# Minibinder variants against a Streptomyces CBS domain-containing protein

This site on a CBS domain-containing protein from Streptomyces poses a mixed chemical problem. An exposed strand edge needs backbone hydrogen bonds, while nonpolar side chains lie among arginines and glutamines that are costly to strip of water. An 80-residue minibinder has to accommodate them all.

Target sequence: MARRPLVSARDLATPYASVTTDESANAAIRLLTEHSLPALLVVDGHGMPYAVVPVSELVRQLVPEPALDDPLRAAVLRDEPSERLAASLEEQTVGDWLPRRGFGPRCVGPDATAAQIAAVMARRRIPLVPVVEQVDDKEARMLGVVSATAVMRYLITPSDSADRR

Starting binder: MERIRLERSETPDMVMFNIFLEDPETGKLYNVDVDEDGNPHPYDDDDPGAPVLHMMRKEDVPEDLPDEMTLEDFVELLRR

Here is the predicted structure of the unmutated complex.
Amino acid sequence: MARRPLVSARDLATPYASVTTDESANAAIRLLTEHSLPALLVVDGHGMPYAVVPVSELVRQLVPEPALDDPLRAAVLRDEPSERLAASLEEQTVGDWLPRRGFGPRCVGPDATAAQIAAVMARRRIPLVPVVEQVDDKEARMLGVVSATAVMRYLITPSDSADRR
Amino acid sequence: MERIRLERSETPDMVMFNIFLEDPETGKLYNVDVDEDGNPHPYDDDDPGAPVLHMMRKEDVPEDLPDEMTLEDFVELLRR
């Protein structure tokens, strides 16, 4: 039986670029594109996770409903809808742009295992999971995020060859 | 109806929920990730860590929220 500790969310967590709800939607898009991020991390004024939004979901929010319902309609859409959407994004904050969510971001505590984190990613179809630590009854902090690549790297490492003692 | 138990903690702007289903035969509590359709996905959590947190803004949480409720009521709360 293995006696070594499992790798935890605390061990896997790394810094990740974020925007606040008060920043412009354009700033969020620039962050995503300039750094080729797989998802937007949104934090509140205290640095706590507000939303994790995959780029594919952001794209979905920009596409007009007729294009979503019918591939033939998507084929006939023109640049005009894109120009309107771009203009509206210049006038919105991240908080205005992203719909108010009843479901907040799914986060894990620092002791979560890589397998538990992978399950969250797969179920929610998200490429990163924030790690949140409760400091006391009224305070918490975000330690960072666990990326899908970090989880995949860990899960595919052979335990028999690397960790035998 | 499926029933869940809530453990909550707060930050200045957010409430964090640990959500559990109870196995009626053993009494064991399983941490639950509730999806967008309202389906529960329990985890076998023999580790004392709490692996999944549901975050919600304080303004969306009722002041008299009980420690237990049906899954349907919880899903409706999250949709607010």

All structures and outcomes here are computed, not measured. Each design is made from, and compared with, the best so far, called the baseline.

## Design 1: P12T and L78I

Carrying P12T and L78I, the binder is predicted to bind about as well as the baseline, which stays. Binder loop position 12 loses its packing against target H46, while isoleucine at helix position 78 meets target F103 as leucine does. The H46 packing therefore seems dispensable here.

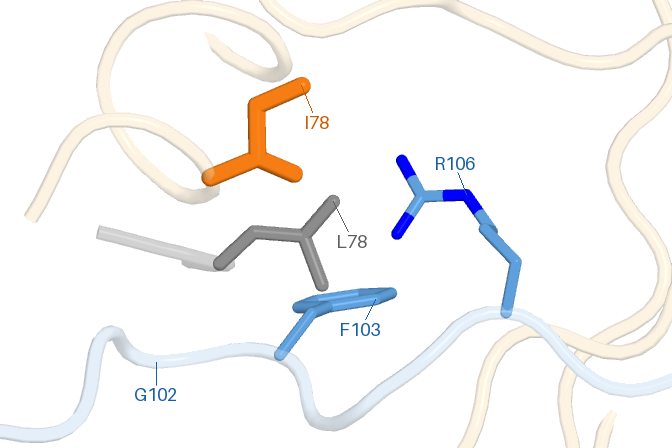
L78I beside target G102, F103 and R106, with the old side chain gray, the new one orange and target residues blue. Here and below, any dashes link polar atoms that lie close in one sampled model; only those that persist from model to model count as bonds in the text.

## Design 2: M16L and Y43F

The modelled interaction with the target benefits from M16L and Y43F, and both are carried forward. Binder strand position 16 shifts from target A140 to Q134, and loop position 43 stays against target Q116 without its hydroxyl. Either a less flexible leucine or a less polar ring could explain the gain.

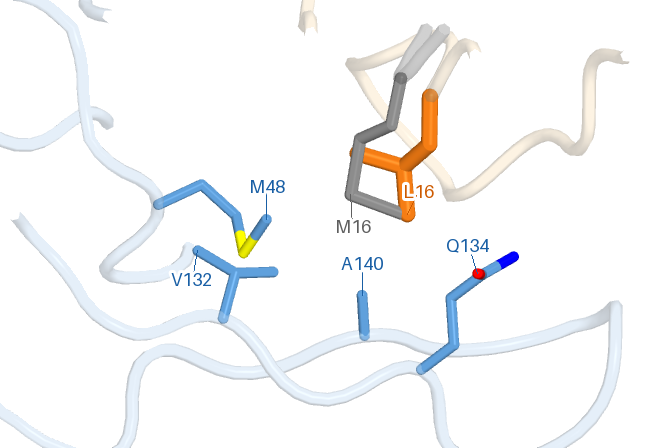
M16L among target M48, V132, Q134 and A140.

## Design 3: E36D and H54E

The binder with E36D and H54E roughly matches the baseline in predicted binding, and neither is kept. Binder loop residue D36 forms a salt bridge with target R124, and strand residue E54 pairs with target R106 and R124. The cost of dehydrating these charges may cancel their attraction.

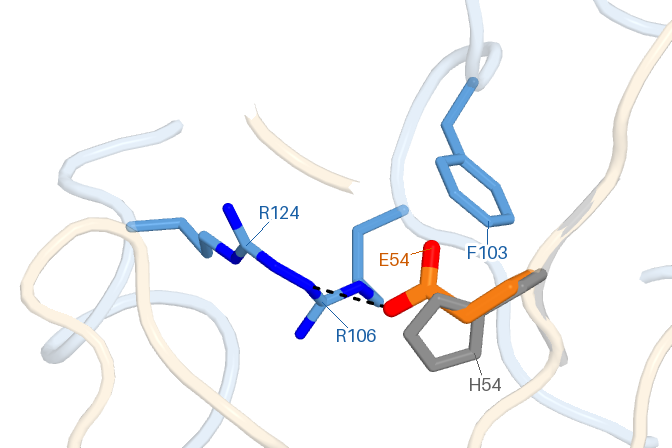
H54E with target F103, R106 and R124.

## Design 4: V52F

Relative to the baseline, V52F is predicted to favor complex formation, and it is carried forward. On the binder strand that pairs with the target, valine rests against target R106, whereas phenylalanine reaches Q116 and V120 on a target helix. The larger ring probably buries surface that valine cannot reach.

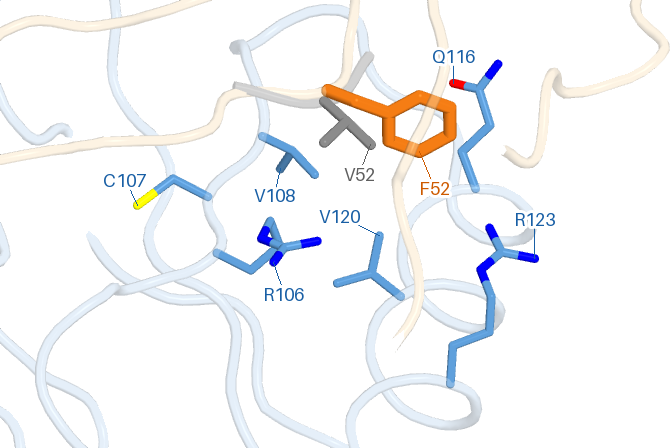
V52F near target R106, Q116 and V120.

## Design 5: M14I

Taken alone, M14I is expected to bind less tightly than the baseline and is dropped. Binder M14 only grazes target D44, M48 and P49. Isoleucine packs against M48, but binder T11 loses that contact and binder E10 loses its backbone bond to target E139. Branching near the backbone may displace the neighboring strand.

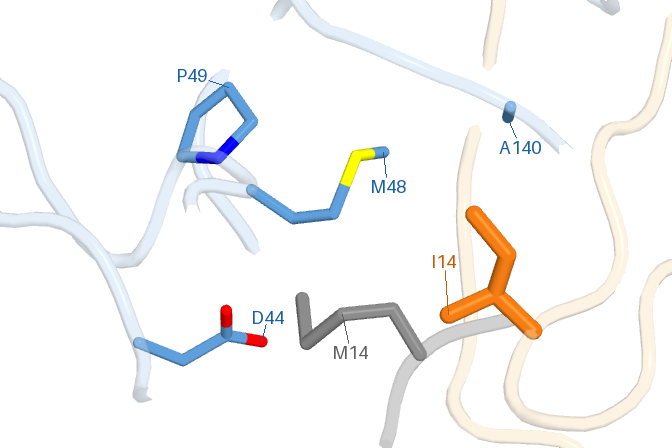
M14I beside target D44, M48 and P49.

## Design 6: H41W and H54Q

Carrying H41W and H54Q, the design is predicted to be a weaker binder, so the baseline stands. Binder strand position 41 still lies against target R123, and position 54 still hydrogen-bonds to target R106. These largely unchanged contacts do not explain the decline.

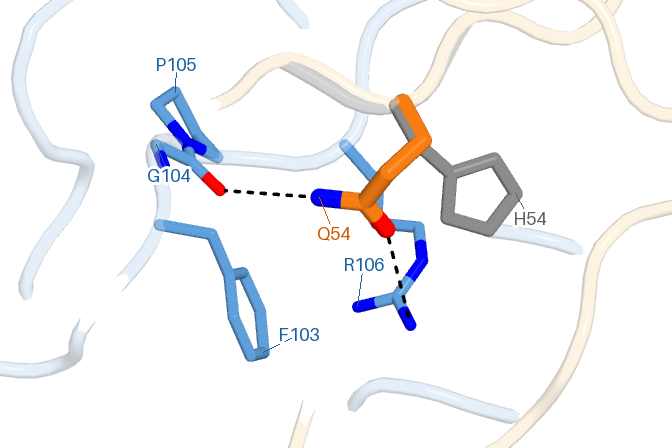
H54Q alongside target F103 through R106.

## Design 7: M55Y

The computed interaction suffers greatly with M55Y, and methionine stays. On the binder's pairing strand, tyrosine retains target P49 and C107 and adds M48 and G104. However, binder S9 and E10 lose contacts around target D137 and E139, suggesting that the rigid ring fits at the expense of the binder's first strand.

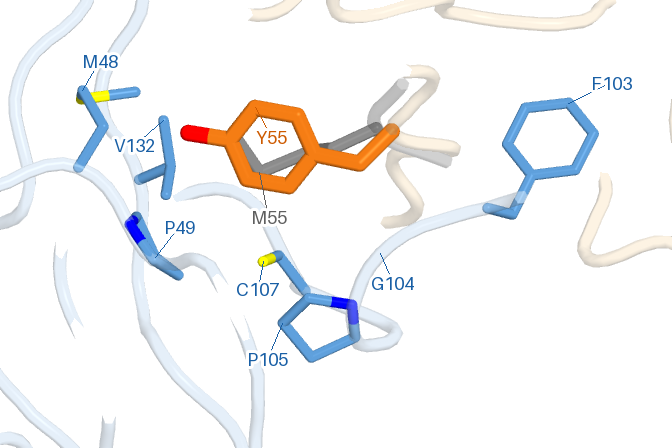
M55Y among target M48, P49, G104 and C107.

## Design 8: F43M and L78M

The binder with F43M and L78M underperforms the baseline in predicted binding and is set aside. Binder F43 covers target A115 and Q116, whereas methionine hardly reaches Q116. Binder M78 gains target F103, perhaps too little to offset the missing ring.

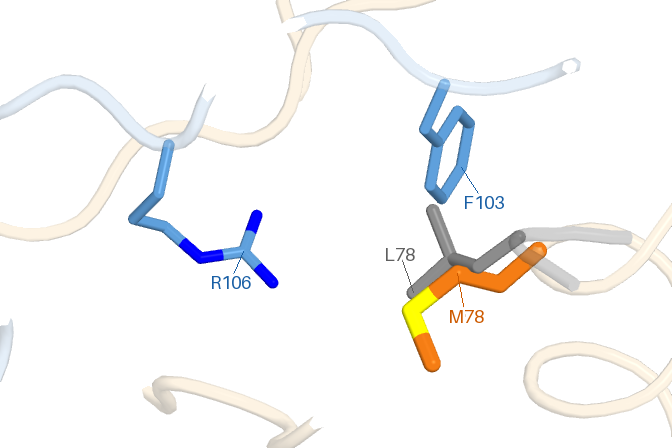
L78M near target F103 and R106.

## Design 9: D13Y and F52E

Relative to the baseline, D13Y with F52E strongly disfavors the modelled complex, and neither is kept. Binder Y13 removes a like charge near target D44 and hydrogen-bonds to target H46, but binder E52 abandons target Q116 and V120. Putting a carboxylate in place of a packed ring is the likelier cause, though it is not isolated.

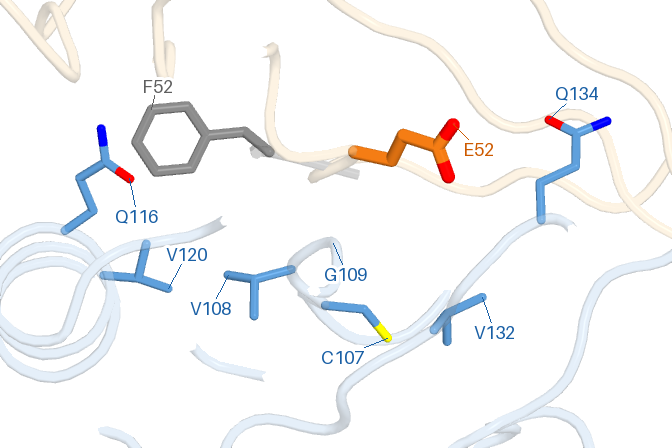
F52E with target C107, Q116 and V120.

## Design 10: D45T and H54F

The D45T and H54F variant is expected to bind far less tightly than the baseline and is dropped. Binder loop position 45 loses a marginal contact with target Q116. Binder F54 lies against target F103 and R106 but lacks histidine's hydrogen bond to R106, which also loses its bond to the binder's V34 backbone. Leaving that arginine short of polar partners may be costly.

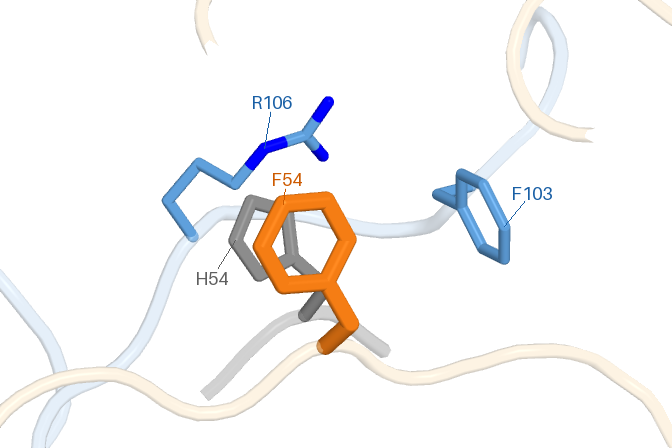
H54F beside target F103 and R106.

## Design 11: L53I and D60F

Carrying L53I and D60F, the design is predicted to be a stronger binder and becomes the baseline. Binder I53 keeps the backbone pairing with target C107 while its side chain moves from target V132 to Q134. Binder loop position 60 trades a salt bridge with target R100 for packing along R101 and G102. Covering this loop may be worth more than an exposed ion pair, although either mutation could drive the gain.

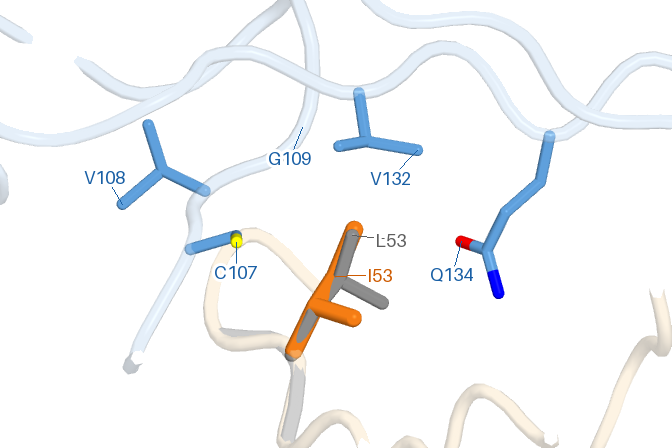
L53I among target C107, V108, V132 and Q134.

## Design 12: E36D and H54D

The predicted interaction suffers with E36D and H54D, so neither is kept. Binder D36 again pairs with target R124, and D54 replaces histidine's hydrogen bond to target R106 with a salt bridge. Binder neighbors I53 and M55 lose packing with target Q134 and G104. Aspartate may be too short to substitute as glutamate does in design 3, though the baselines differ.

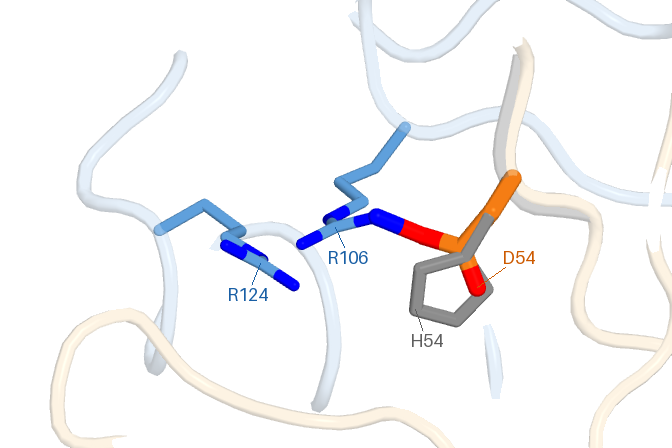
H54D with target R106 and R124.

## Design 13: E10P and F60N

The binder with E10P and F60N underperforms the baseline in computed binding and is set aside. Proline, which has no amide hydrogen and suits strands poorly, loses binder E10's backbone bond to target D137. Binder N60 only skims target R101 and G102. Both losses plausibly contribute.

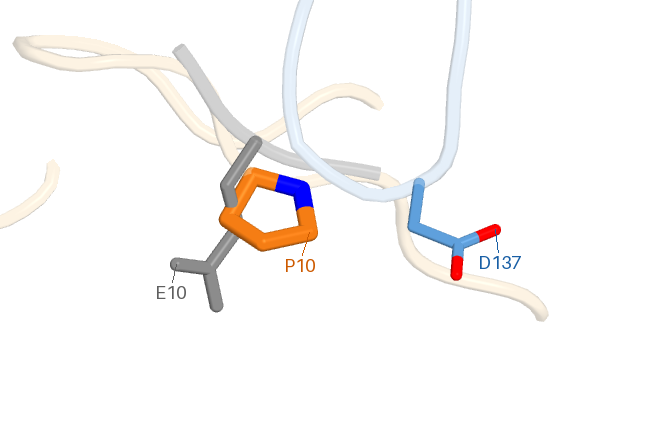
E10P near target D137.

## Design 14: F52Q and F60N

Relative to the baseline, F52Q with F60N is predicted to disfavor complex formation strongly, and both rings stay. Binder Q52 touches target R106 and V120 but leaves Q116, and N60 again makes little contact with the target loop. The drop exceeds that of design 13, which shares F60N, pointing to the importance of binder F52.

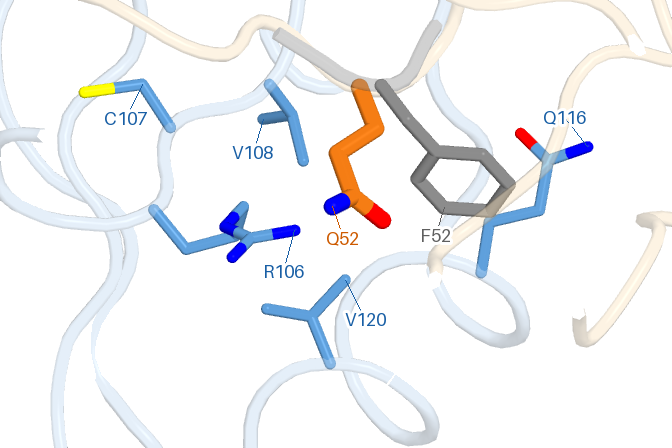
F52Q beside target R106, Q116 and V120.

## Design 15: L16Y

Taken alone, L16Y is expected to bind far less tightly than the baseline and is dropped. Tyrosine keeps target M48 but exchanges Q134 for A140, while binder S9 and E10 lose target D137 and binder T11 loses target A140. The bulky ring probably crowds out the first strand.

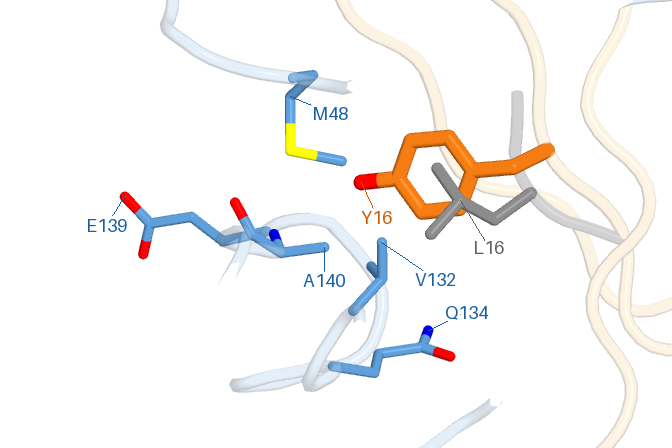
L16Y among target M48, Q134 and A140.

## Design 16: H54F and F60D

Carrying H54F and F60D, the design is predicted to be a weaker binder, so the baseline stands. Binder F54 again forfeits the hydrogen bond to target R106. Binder D60 recovers the salt bridge to target R100 but uncovers R101 and G102. The ion pair apparently cannot repay these losses.

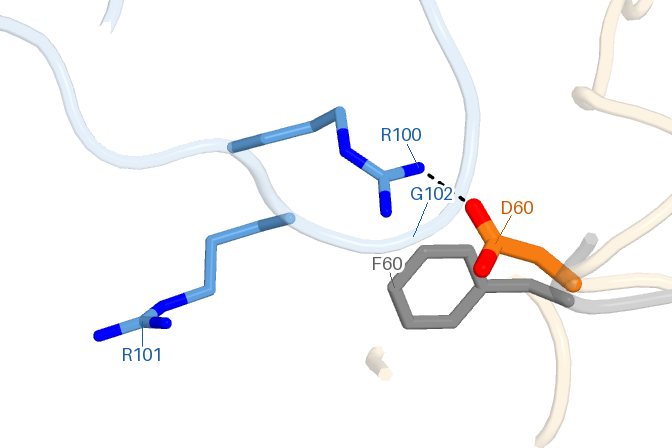
F60D alongside target R100, R101 and G102.

## Design 17: S9H and M14Y

The modelled interaction suffers with S9H and M14Y, and neither is kept. Binder H9 trades serine's hydrogen bond to target Q134 for bonds to the D136 and E139 backbone. Binder Y14 bonds to target D44 and packs against M48, both of which methionine only brushes. Meanwhile binder E10, T11 and P12 lose contacts, so the larger side chains may unseat this segment.

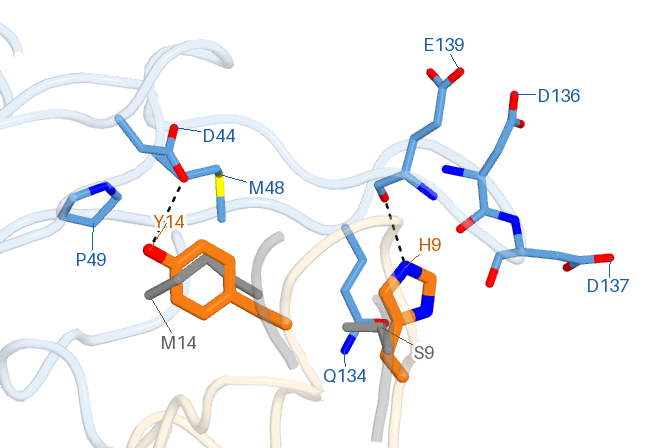
S9H and M14Y with target D44, M48, Q134, D136 and E139.

## The design with M16L, Y43F, V52F, L53I and D60F

Design 11 ranks highest overall and is predicted to bind far better than the start, with a confidently modelled interface.

Final binder: MERIRLERSETPDMVLFNIFLEDPETGKLYNVDVDEDGNPHPFDDDDPGAPFIHMMRKEFVPEDLPDEMTLEDFVELLRR

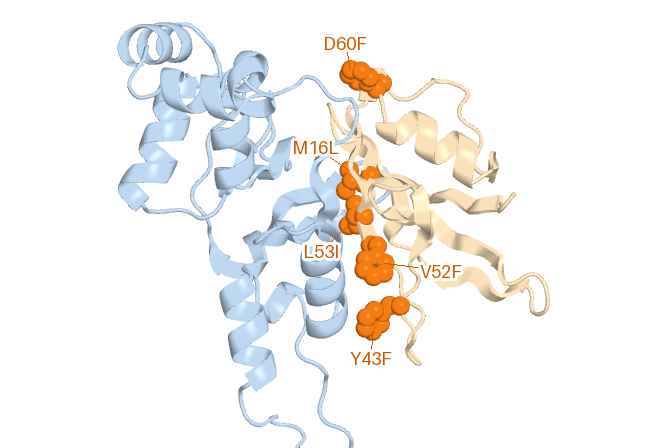
The whole final complex, with the target pale blue, the binder pale orange and side chains that differ from the start as orange spheres.

## What this target wants from a binder

The predictions favor a binder segment, positions 51 to 57, whose backbone pairs with target G109, C107, G104 and G102. The clearest side-chain preference is phenylalanine at binder 52, against target Q116 and V120. Phenylalanines at binder 43 and 60 cover the target's helix and loop, and isoleucine at 53 fits its strands, though support for these comes only from paired mutations.

Facing the target's arginines, the favored binder keeps D33 for salt bridges and H54 for hydrogen bonding to target R106. Glutamate at 54 appears tolerable, but designs that add salt bridges bring no predicted gain.

Near target M48 and Q134, the predictions favor nonaromatic, nonpolar side chains: binder M14, L16 and M55, with the first strand seated against target D137. They argue against tyrosine at binder 16 or 55, isoleucine at 14 and, less directly, polar replacements at 52 or phenylalanine at 54.